The target is a YolD-like family protein from Bacillus.

Target sequence: MKFILPEHNEALRQLHLAKKIERLVLSPEQLEEFEYTIATAMSEDLALNFDLFDNRFVREITGKVGYVDHLRKEFKVKDDRGDTNFIRFADILNVKTP

Starting nanobody, numbered sequentially along its chain: EVQLVESGGGLVQPGGSLRLSCAASGFLSMLSQLSWVRQAPGKGLEWVSYIQGVNNEINYADSVKGRFTISRDNSKNTLYLQMNSLRAEDTASYYCAREGLFQDNRVVWGQGTLVTVSS

The predicted pose of the binder on its target:
């Protein structure tokens, strides 16, 4: 029996909220893997799924990278609704093929 | 794990031309920033030009604009610097450098190739 008490549920909620407001430190190896994944998807015209830190929450975007702004350190991504999204490098928590 | 090797340097008269090559081994992401940087004898490093990513955004130092052209050939995994109208002040060791997209504090350098512009 794994769920017995309301206090247990609240502790999990607080841990989840703390995770949402802390910035994750990504390893150099993870960042190189992200670059590889993104570069490969762009060359093959494939969509990507991004997990983003967005004002205390994790938000998902699925779309194709159309432009890389090295000065602003962001991607221009057209999502599956056809909307344009600007994704800052620093906000990326994970990227993968859908 | 990327390694860079420059070639194409040599002795040339003022007004002459040279084409430098930078061959990469290992995976070279199209998203990486690739640069040429030079060091004149007894002087500090001076950036010359860069090319970024799949967007092919290109920029040059004012001292070389209109004379130097950076390009890359992804099929050969090679960066080029075409140098025209060379001047004595272009005499330097020329290095290629790679910066990863997310890790601009981790630059991979080549060993350099010497360009001497002299009468």
């Amino acid at each position: 029996m794994k769920f017995i008490l309301p206090e247990h549920n609240e502790a999990l909620r607080q841990l989840h909220l703390a995770k949402k407001i802390e910035r994750l430190v990504l390893s150099p190896e993870q960042l190189e893997e992200f670059e590889y994944t993104i570069a490969t998807a762009m060359s093959e015209d494939l969509a990507l799924n991004f997990d983003l830190f967005d004002n205390r929450f994790v938000r998902e975007i699925t779309g194709k990278v159309g432009y890389v702004d090295h000065l602003r350190k962001e991607f221009k991504v057209k999502d599956d609704r056809g909307d344009t999204n600007f994704i800052r490098f620093a906000d990326i928590l994970n990227v993968k093929t859908p | 794990e990327v390694q860079l090797v420059e070639s194409g340097g040599g002795l040339v008269q003022p007004g002459g031309s040279l084409r430098l090559s930078c061959a990469a081994s290992g995976f070279l992401s199209m998203l990486s920033q690739l640069s040429w940087v030079r060091q004149a004898p007894g002087k500090g490093l001076e950036w010359v030009s860069y090319i970024q990513g799949v967007n092919n955004e290109i920029n040059y130092a004012d001292s070389v604009k209109g004379r130097f052209t950076i390009s890359r050939d992804n099929s050969k995994n090679t960066l080029y610097l075409q140098m025209n109208s060379l001047r004595a002040e272009d005499t330097a060791s020329y290095y290629c450098a790679r910066e990863g997209l997310f890790q601009d504090n981790r630059v991979v350098w080549g060993q350099g190739t010497l360009v001497t512009v002299s009468s």

Every structure and binding effect described here comes from computation, and none has been measured.

The first round makes L31P+S32R in the binder's CDR1. Binder L31 lies against target E35, I38, A39 and M42, while binder S32 hydrogen-bonds to target E35 through both backbone and side chain. The pair is predicted to destabilize the complex severely, and the model cannot place the variant reliably. Proline may distort the loop and cover less of the target helix, and arginine, despite its complementary charge, may be too long to replace serine.

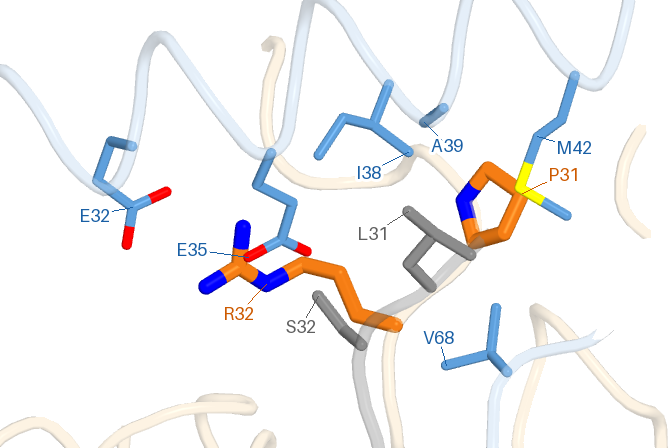
L31P+S32R laid onto the earlier pose near target E35, I38, A39 and M42, with old side chains gray, new ones orange and target residues blue. These views use one predicted model apiece and draw its polar contacts as dashes; the text follows the consensus of the predictions, so the two can differ.

The starting design remains the baseline for G100R+Q103W in CDR3. Binder G100 only grazes target E35, and binder Q103 touches target P28 and L31 and hydrogen-bonds to E32. These changes are expected to hurt. The resulting pose is uncertain, though two bulky replacements could plausibly crowd the loop against the helix.

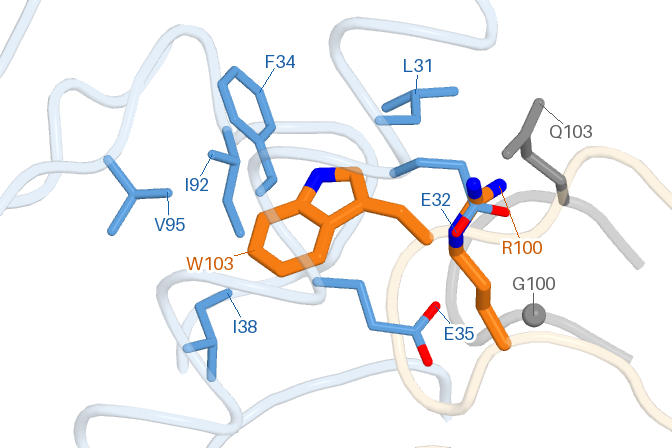
G100R+Q103W laid onto the earlier pose near target L31, E32, F34 and E35.

Next comes Q52Y+F102L. Q52, in the binder's CDR2, rests on target H70, and F102, in CDR3, sits among target L31, F34, E35, I38, F75, F89 and I92. The combination is predicted to be tolerated, with no clear gain, so the baseline stands. Tyrosine keeps the H70 contact, and binder E57 gains a hydrogen bond to that histidine, but leucine falls short of target I38 and I92. A benefit at one site may offset a cost at the other.

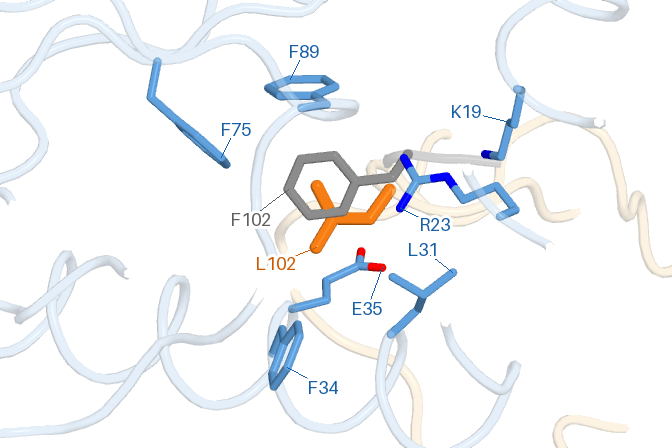
F102L among target L31, F34, E35, F75 and F89, with the old binder laid onto the new pose.

G100A+L101R alters the glycine that skims target E35 together with its neighbor. Binder L101 contacts target E35, F75 and F89, and its backbone hydrogen-bonds to E35. The variant comes out far behind in the prediction and has no dependable pose. Burying a charge beside two phenylalanines is probably costly, although losing glycine's flexibility could also matter.

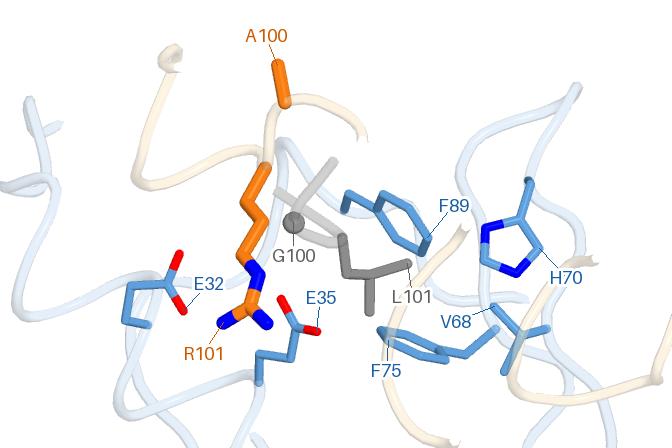
G100A+L101R laid onto the earlier pose near target E35, F75 and F89.

E57I+L101V changes the same binder leucine along with a CDR2 glutamate that has no lasting contact in the baseline. It is predicted to be damaging, and the binder's placement becomes unclear. Valine retains the nonpolar character but may be too short to fill the space beside target F75 and F89.

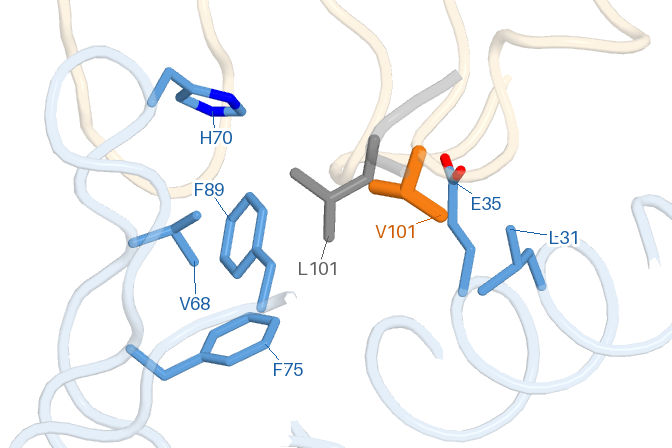
L101V laid onto the earlier pose near target E35, F75 and F89.

In F27H+L101F+R106W, the binder leucine is replaced along with F27, which leans on target Y36, and R106, which brushes target P28. The prediction puts this variant behind the baseline, again without a trustworthy pose. A rigid ring at 101 may fit poorly where a flexible aliphatic chain sat, but any of the three changes could be responsible.

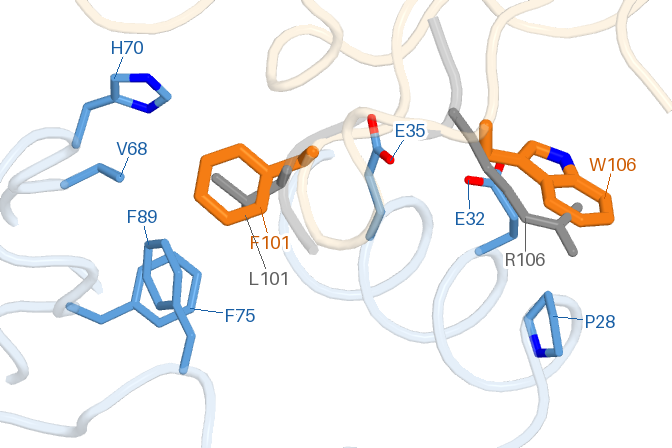
L101F+R106W with target P28, E32, E35, F75 and F89.

S32L+N55D+R98K addresses three polar binder residues. S32 hydrogen-bonds to target E35, N55 touches target Y67 and hydrogen-bonds to the V68 backbone, and R98 forms salt bridges with target E32 and E35. The set is predicted to destabilize the complex, and no convincing arrangement emerges. Leucine has no side-chain donor, aspartate lacks asparagine's amide, and lysine spans two carboxylates less readily than arginine, so several polar links may suffer together.

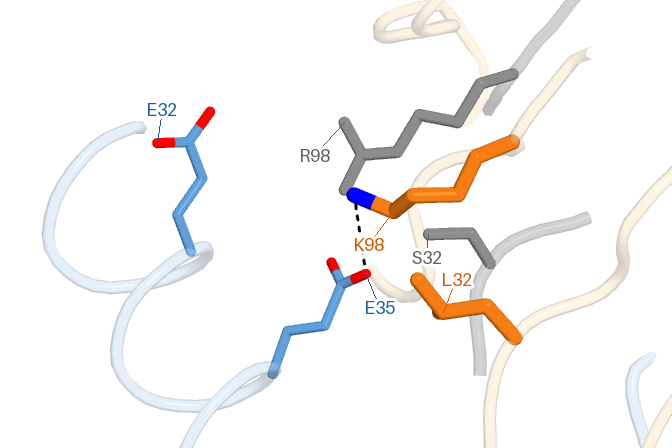
S32L+R98K beside target E32 and E35.

The following round tests Q52F alone, replacing the binder glutamine that rests on target H70. It is predicted to be strongly advantageous and becomes the baseline. The ring reaches target V68 as well as H70. Binder L31 and L101 also gain contact with V68, although L101 loses its packing against target E35, and binder E57 hydrogen-bonds to H70. Phenylalanine appears to complete a nonpolar cluster that brings all three binder loops together around the target valine.

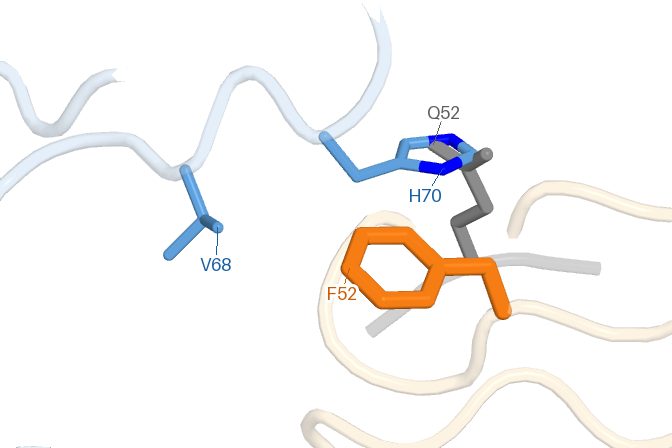
Q52F beside target V68 and H70.

On this baseline, F27V+R98K+G100R replaces the binder's ring on target Y36, its arginine bridging E32 and E35, and its glycine near E35. The outcome is a predicted loss of stability. Valine no longer holds Y36, both new basic residues form salt bridges only with E32, and binder Q103 loses its hydrogen bond there. Extra positive charge seems a poor substitute for one arginine placed to reach both glutamates.

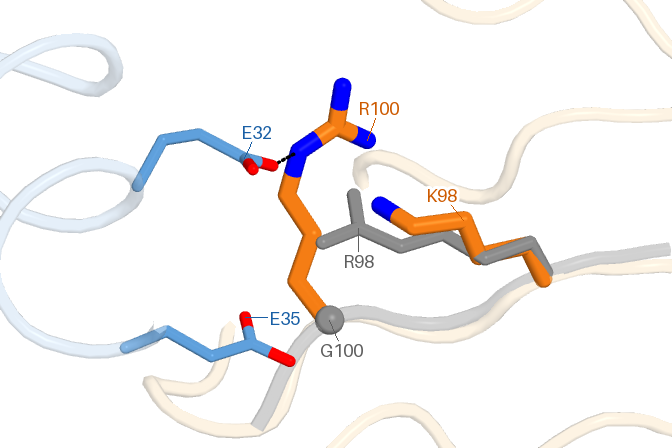
R98K+G100R beside target E32 and E35.

L31M+V54I makes two conservative changes. Binder L31 now touches target E35, I38, A39 and V68, and binder V54 touches V68. Together they are expected to hurt. Methionine keeps the same partners and isoleucine adds target M42, but binder F102 loses target I38 and binder Q103 loses its bond to E32. The altered packing may displace CDR3, though the two changes cannot be separated.

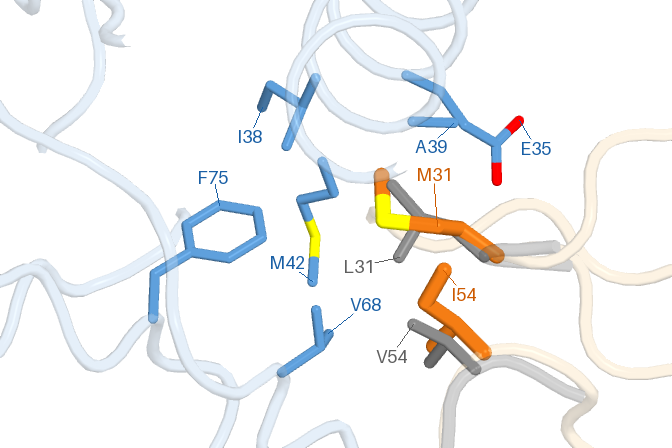
L31M+V54I near target E35, I38, A39, M42 and V68.

F52M exchanges the binder ring that spans target V68 and H70 for a flexible chain. It comes out behind in the prediction. Methionine retains only H70, while binder L31 loses target V68, N55 loses target Y67, and E57 loses its hydrogen bond to H70. This single change suggests that nonpolar character is insufficient here and that the broad, flat ring supports the surrounding contacts.

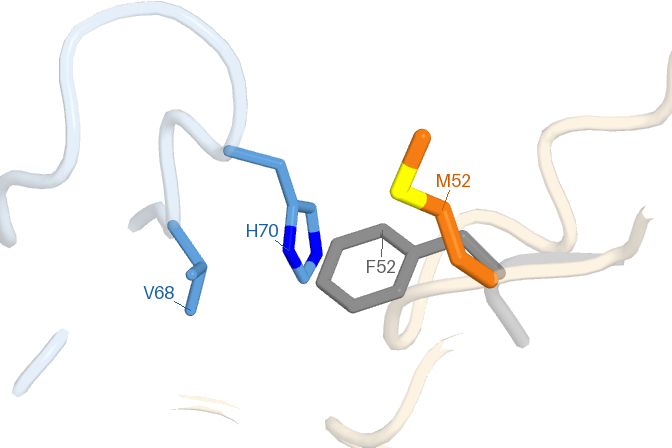
F52M beside target V68 and H70.

S29N+S32Y replaces two CDR1 serines, both hydrogen-bonded to target E35. The predicted damage is large, and the model finds no reliable placement. Both new side chains can donate hydrogen bonds, so the likely difficulty is their size and reach so close to the helix.

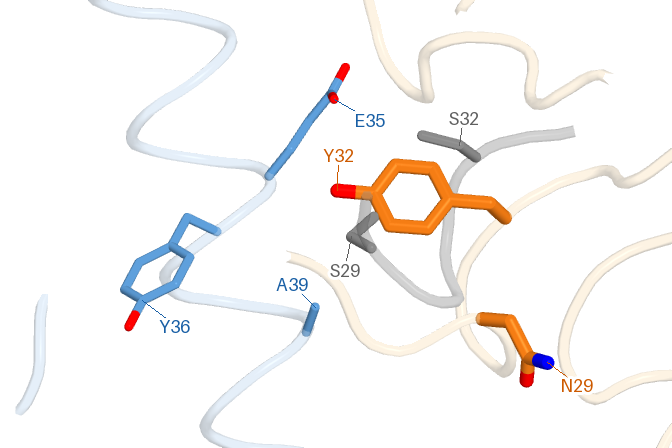
S29N+S32Y near target E35, Y36 and A39.

F27M+S29E changes the binder's partner for target Y36 and one of those serines on E35. This is expected to hurt badly. Neither new residue holds a contact, binder S32 loses its bonds to E35, and binder R98 loses its salt bridge to target E32. Repulsion between the introduced glutamate and the acidic helix is a likely cause, perhaps compounded by the missing ring.

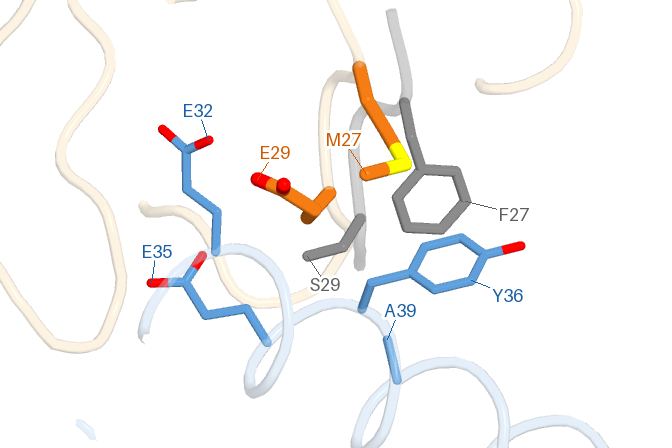
F27M+S29E near target E32, E35 and Y36.

F27W+R98K again varies the binder residue on target Y36, along with the arginine that pairs with E32 and E35. The prediction favors the baseline. Tryptophan still meets Y36, but lysine makes no stable contact and binder Q103 loses its bond to E32. The lost salt bridges offer the simplest explanation, consistent with the other rounds containing R98K, although that change is never tested alone.

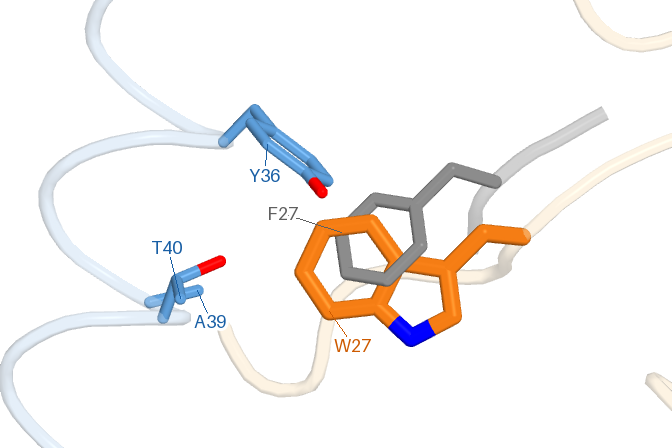
F27W near target Y36, A39 and T40.

F52V+E57P replaces the binder ring on target V68 and H70 and the glutamate hydrogen-bonded to H70. The pair is predicted to destabilize the complex. Valine touches only H70, proline makes no lasting contact, and binder L31, V54 and L101 all lose V68. As with methionine, removing the ring appears to loosen the whole cluster.

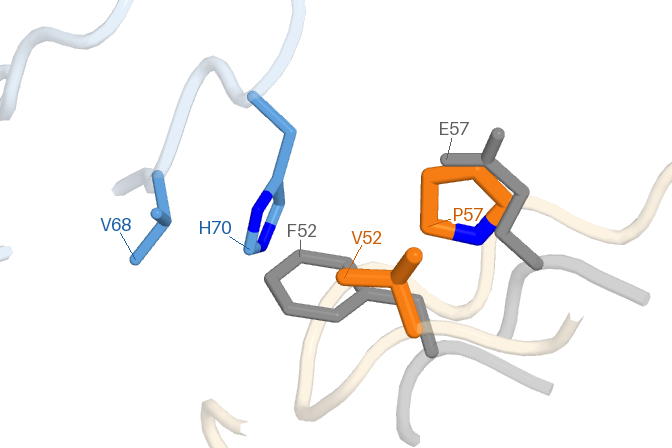
F52V+E57P beside target V68 and H70.

G53I+N55Y+L101I spans two loops. Binder G53 has no regular partner, N55 touches target Y67 and bonds to the V68 backbone, and L101 contacts target V68, F75 and F89 while its backbone bonds to E35. The combination is predicted to stabilize the complex and is carried forward as the baseline.

Binder Y55 preserves the backbone bond and lies against both Y67 and V68. I101 keeps its own bond and both phenylalanines, trading packing on V68 for E35, while I53 has no steady partner. In CDR1, M30 gains target A39 and M42 and L31 gains M42, although S32 loses its bonds to E35. Broader nonpolar contact may outweigh that loss, but no single change can take the credit.

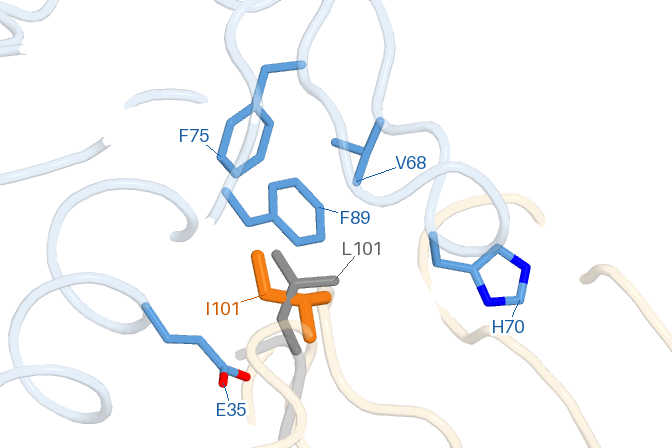
L101I among target E35, V68, H70, F75 and F89.

M30S+V107T follows. Binder M30 lies against target A39, M42 and S43, whereas V107 in CDR3 has no persistent contact. The variant comes out ahead in the prediction and becomes the baseline. Serine only skims A39, and threonine still has no partner, so the contacts do not explain the gain.

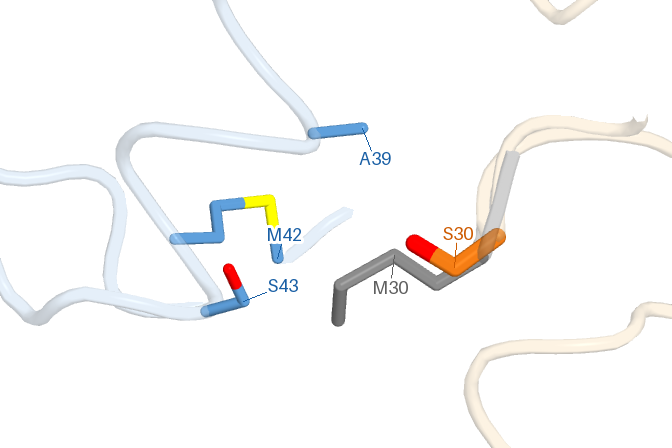
M30S near target A39, M42 and S43.

E99K+Q103L changes a binder glutamate without a steady partner and a glutamine that now only brushes target K73. It is predicted to make little difference, and the baseline is retained. Lysine finds no partner, leucine meets target P28, L31 and E32, and binder F52 loses target V68. The new packing may simply balance what is lost.

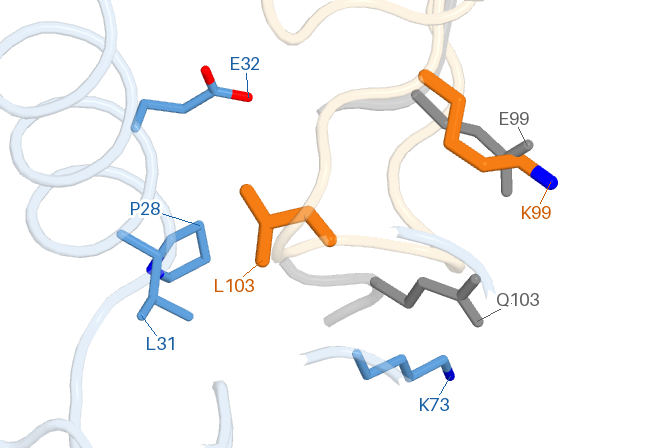
E99K+Q103L near target P28, L31, E32 and K73.

L28I+V54I replaces a CDR1 leucine with no sustained contact and a CDR2 valine that just reaches target M42. The pair is expected to help and is kept. Binder I54 settles against M42 and S32 regains a hydrogen bond to target E35, while I28 remains without a partner. The extra carbon at 54 may fill a gap. V54I fared differently alongside L31M, so its value may depend on the accompanying change or on the remodelled CDR2.

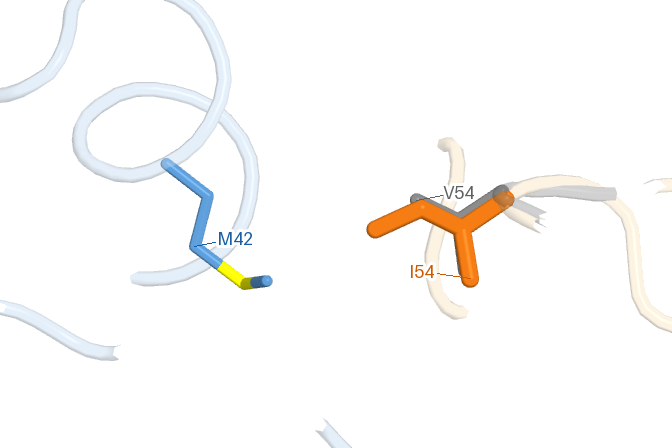
V54I beside target M42.

This variant is the best design overall and is predicted to bind far better than the start, with a confidently modelled interface. It carries L28I, M30S, Q52F, G53I, V54I, N55Y, L101I and V107T.

Final sequence: EVQLVESGGGLVQPGGSLRLSCAASGFISSLSQLSWVRQAPGKGLEWVSYIFIIYNEINYADSVKGRFTISRDNSKNTLYLQMNSLRAEDTASYYCAREGIFQDNRTVWGQGTLVTVSS

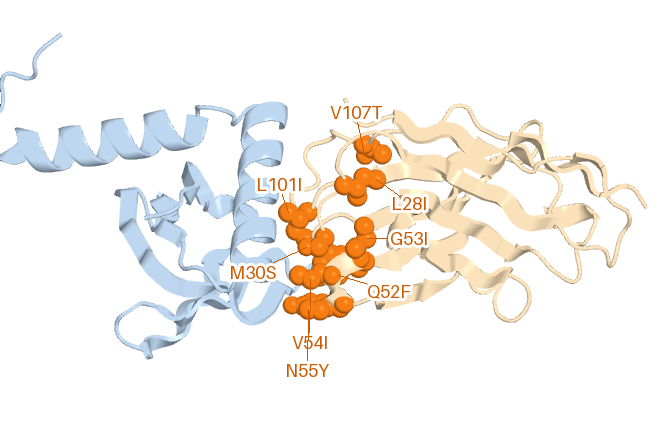
The final complex, with the target pale blue, the binder pale orange and side chains that differ from the start shown as orange spheres.

The predictions favor a binder that pairs precisely with the target's acidic helix and covers the nonpolar surface beside it. Target E35 is the polar center, served by small hydroxyl side chains at binder 29 and 32, the backbone at 101, and arginine at 98, which also reaches E32. For the nonpolar surface, they favor leucine at binder 31 against target I38 and A39, leucine or isoleucine at 101 near F89, and phenylalanine at 102 among F34, F75 and F89, where leucine may be tolerated.

Phenylalanine at binder 52, beside target H70, has the clearest individual support. The favored design also places E57 against that histidine, Y55 along target Y67 and V68, I54 on target M42, and F27 on target Y36.

The predictions argue against removing the ring at 52. With less certainty, because the changes come in combinations, they also disfavor bulky or acidic replacements for the serines at 29 and 32, proline at 31, lysine at 98, arginine at 100, and a charged, shorter or aromatic side chain at 101.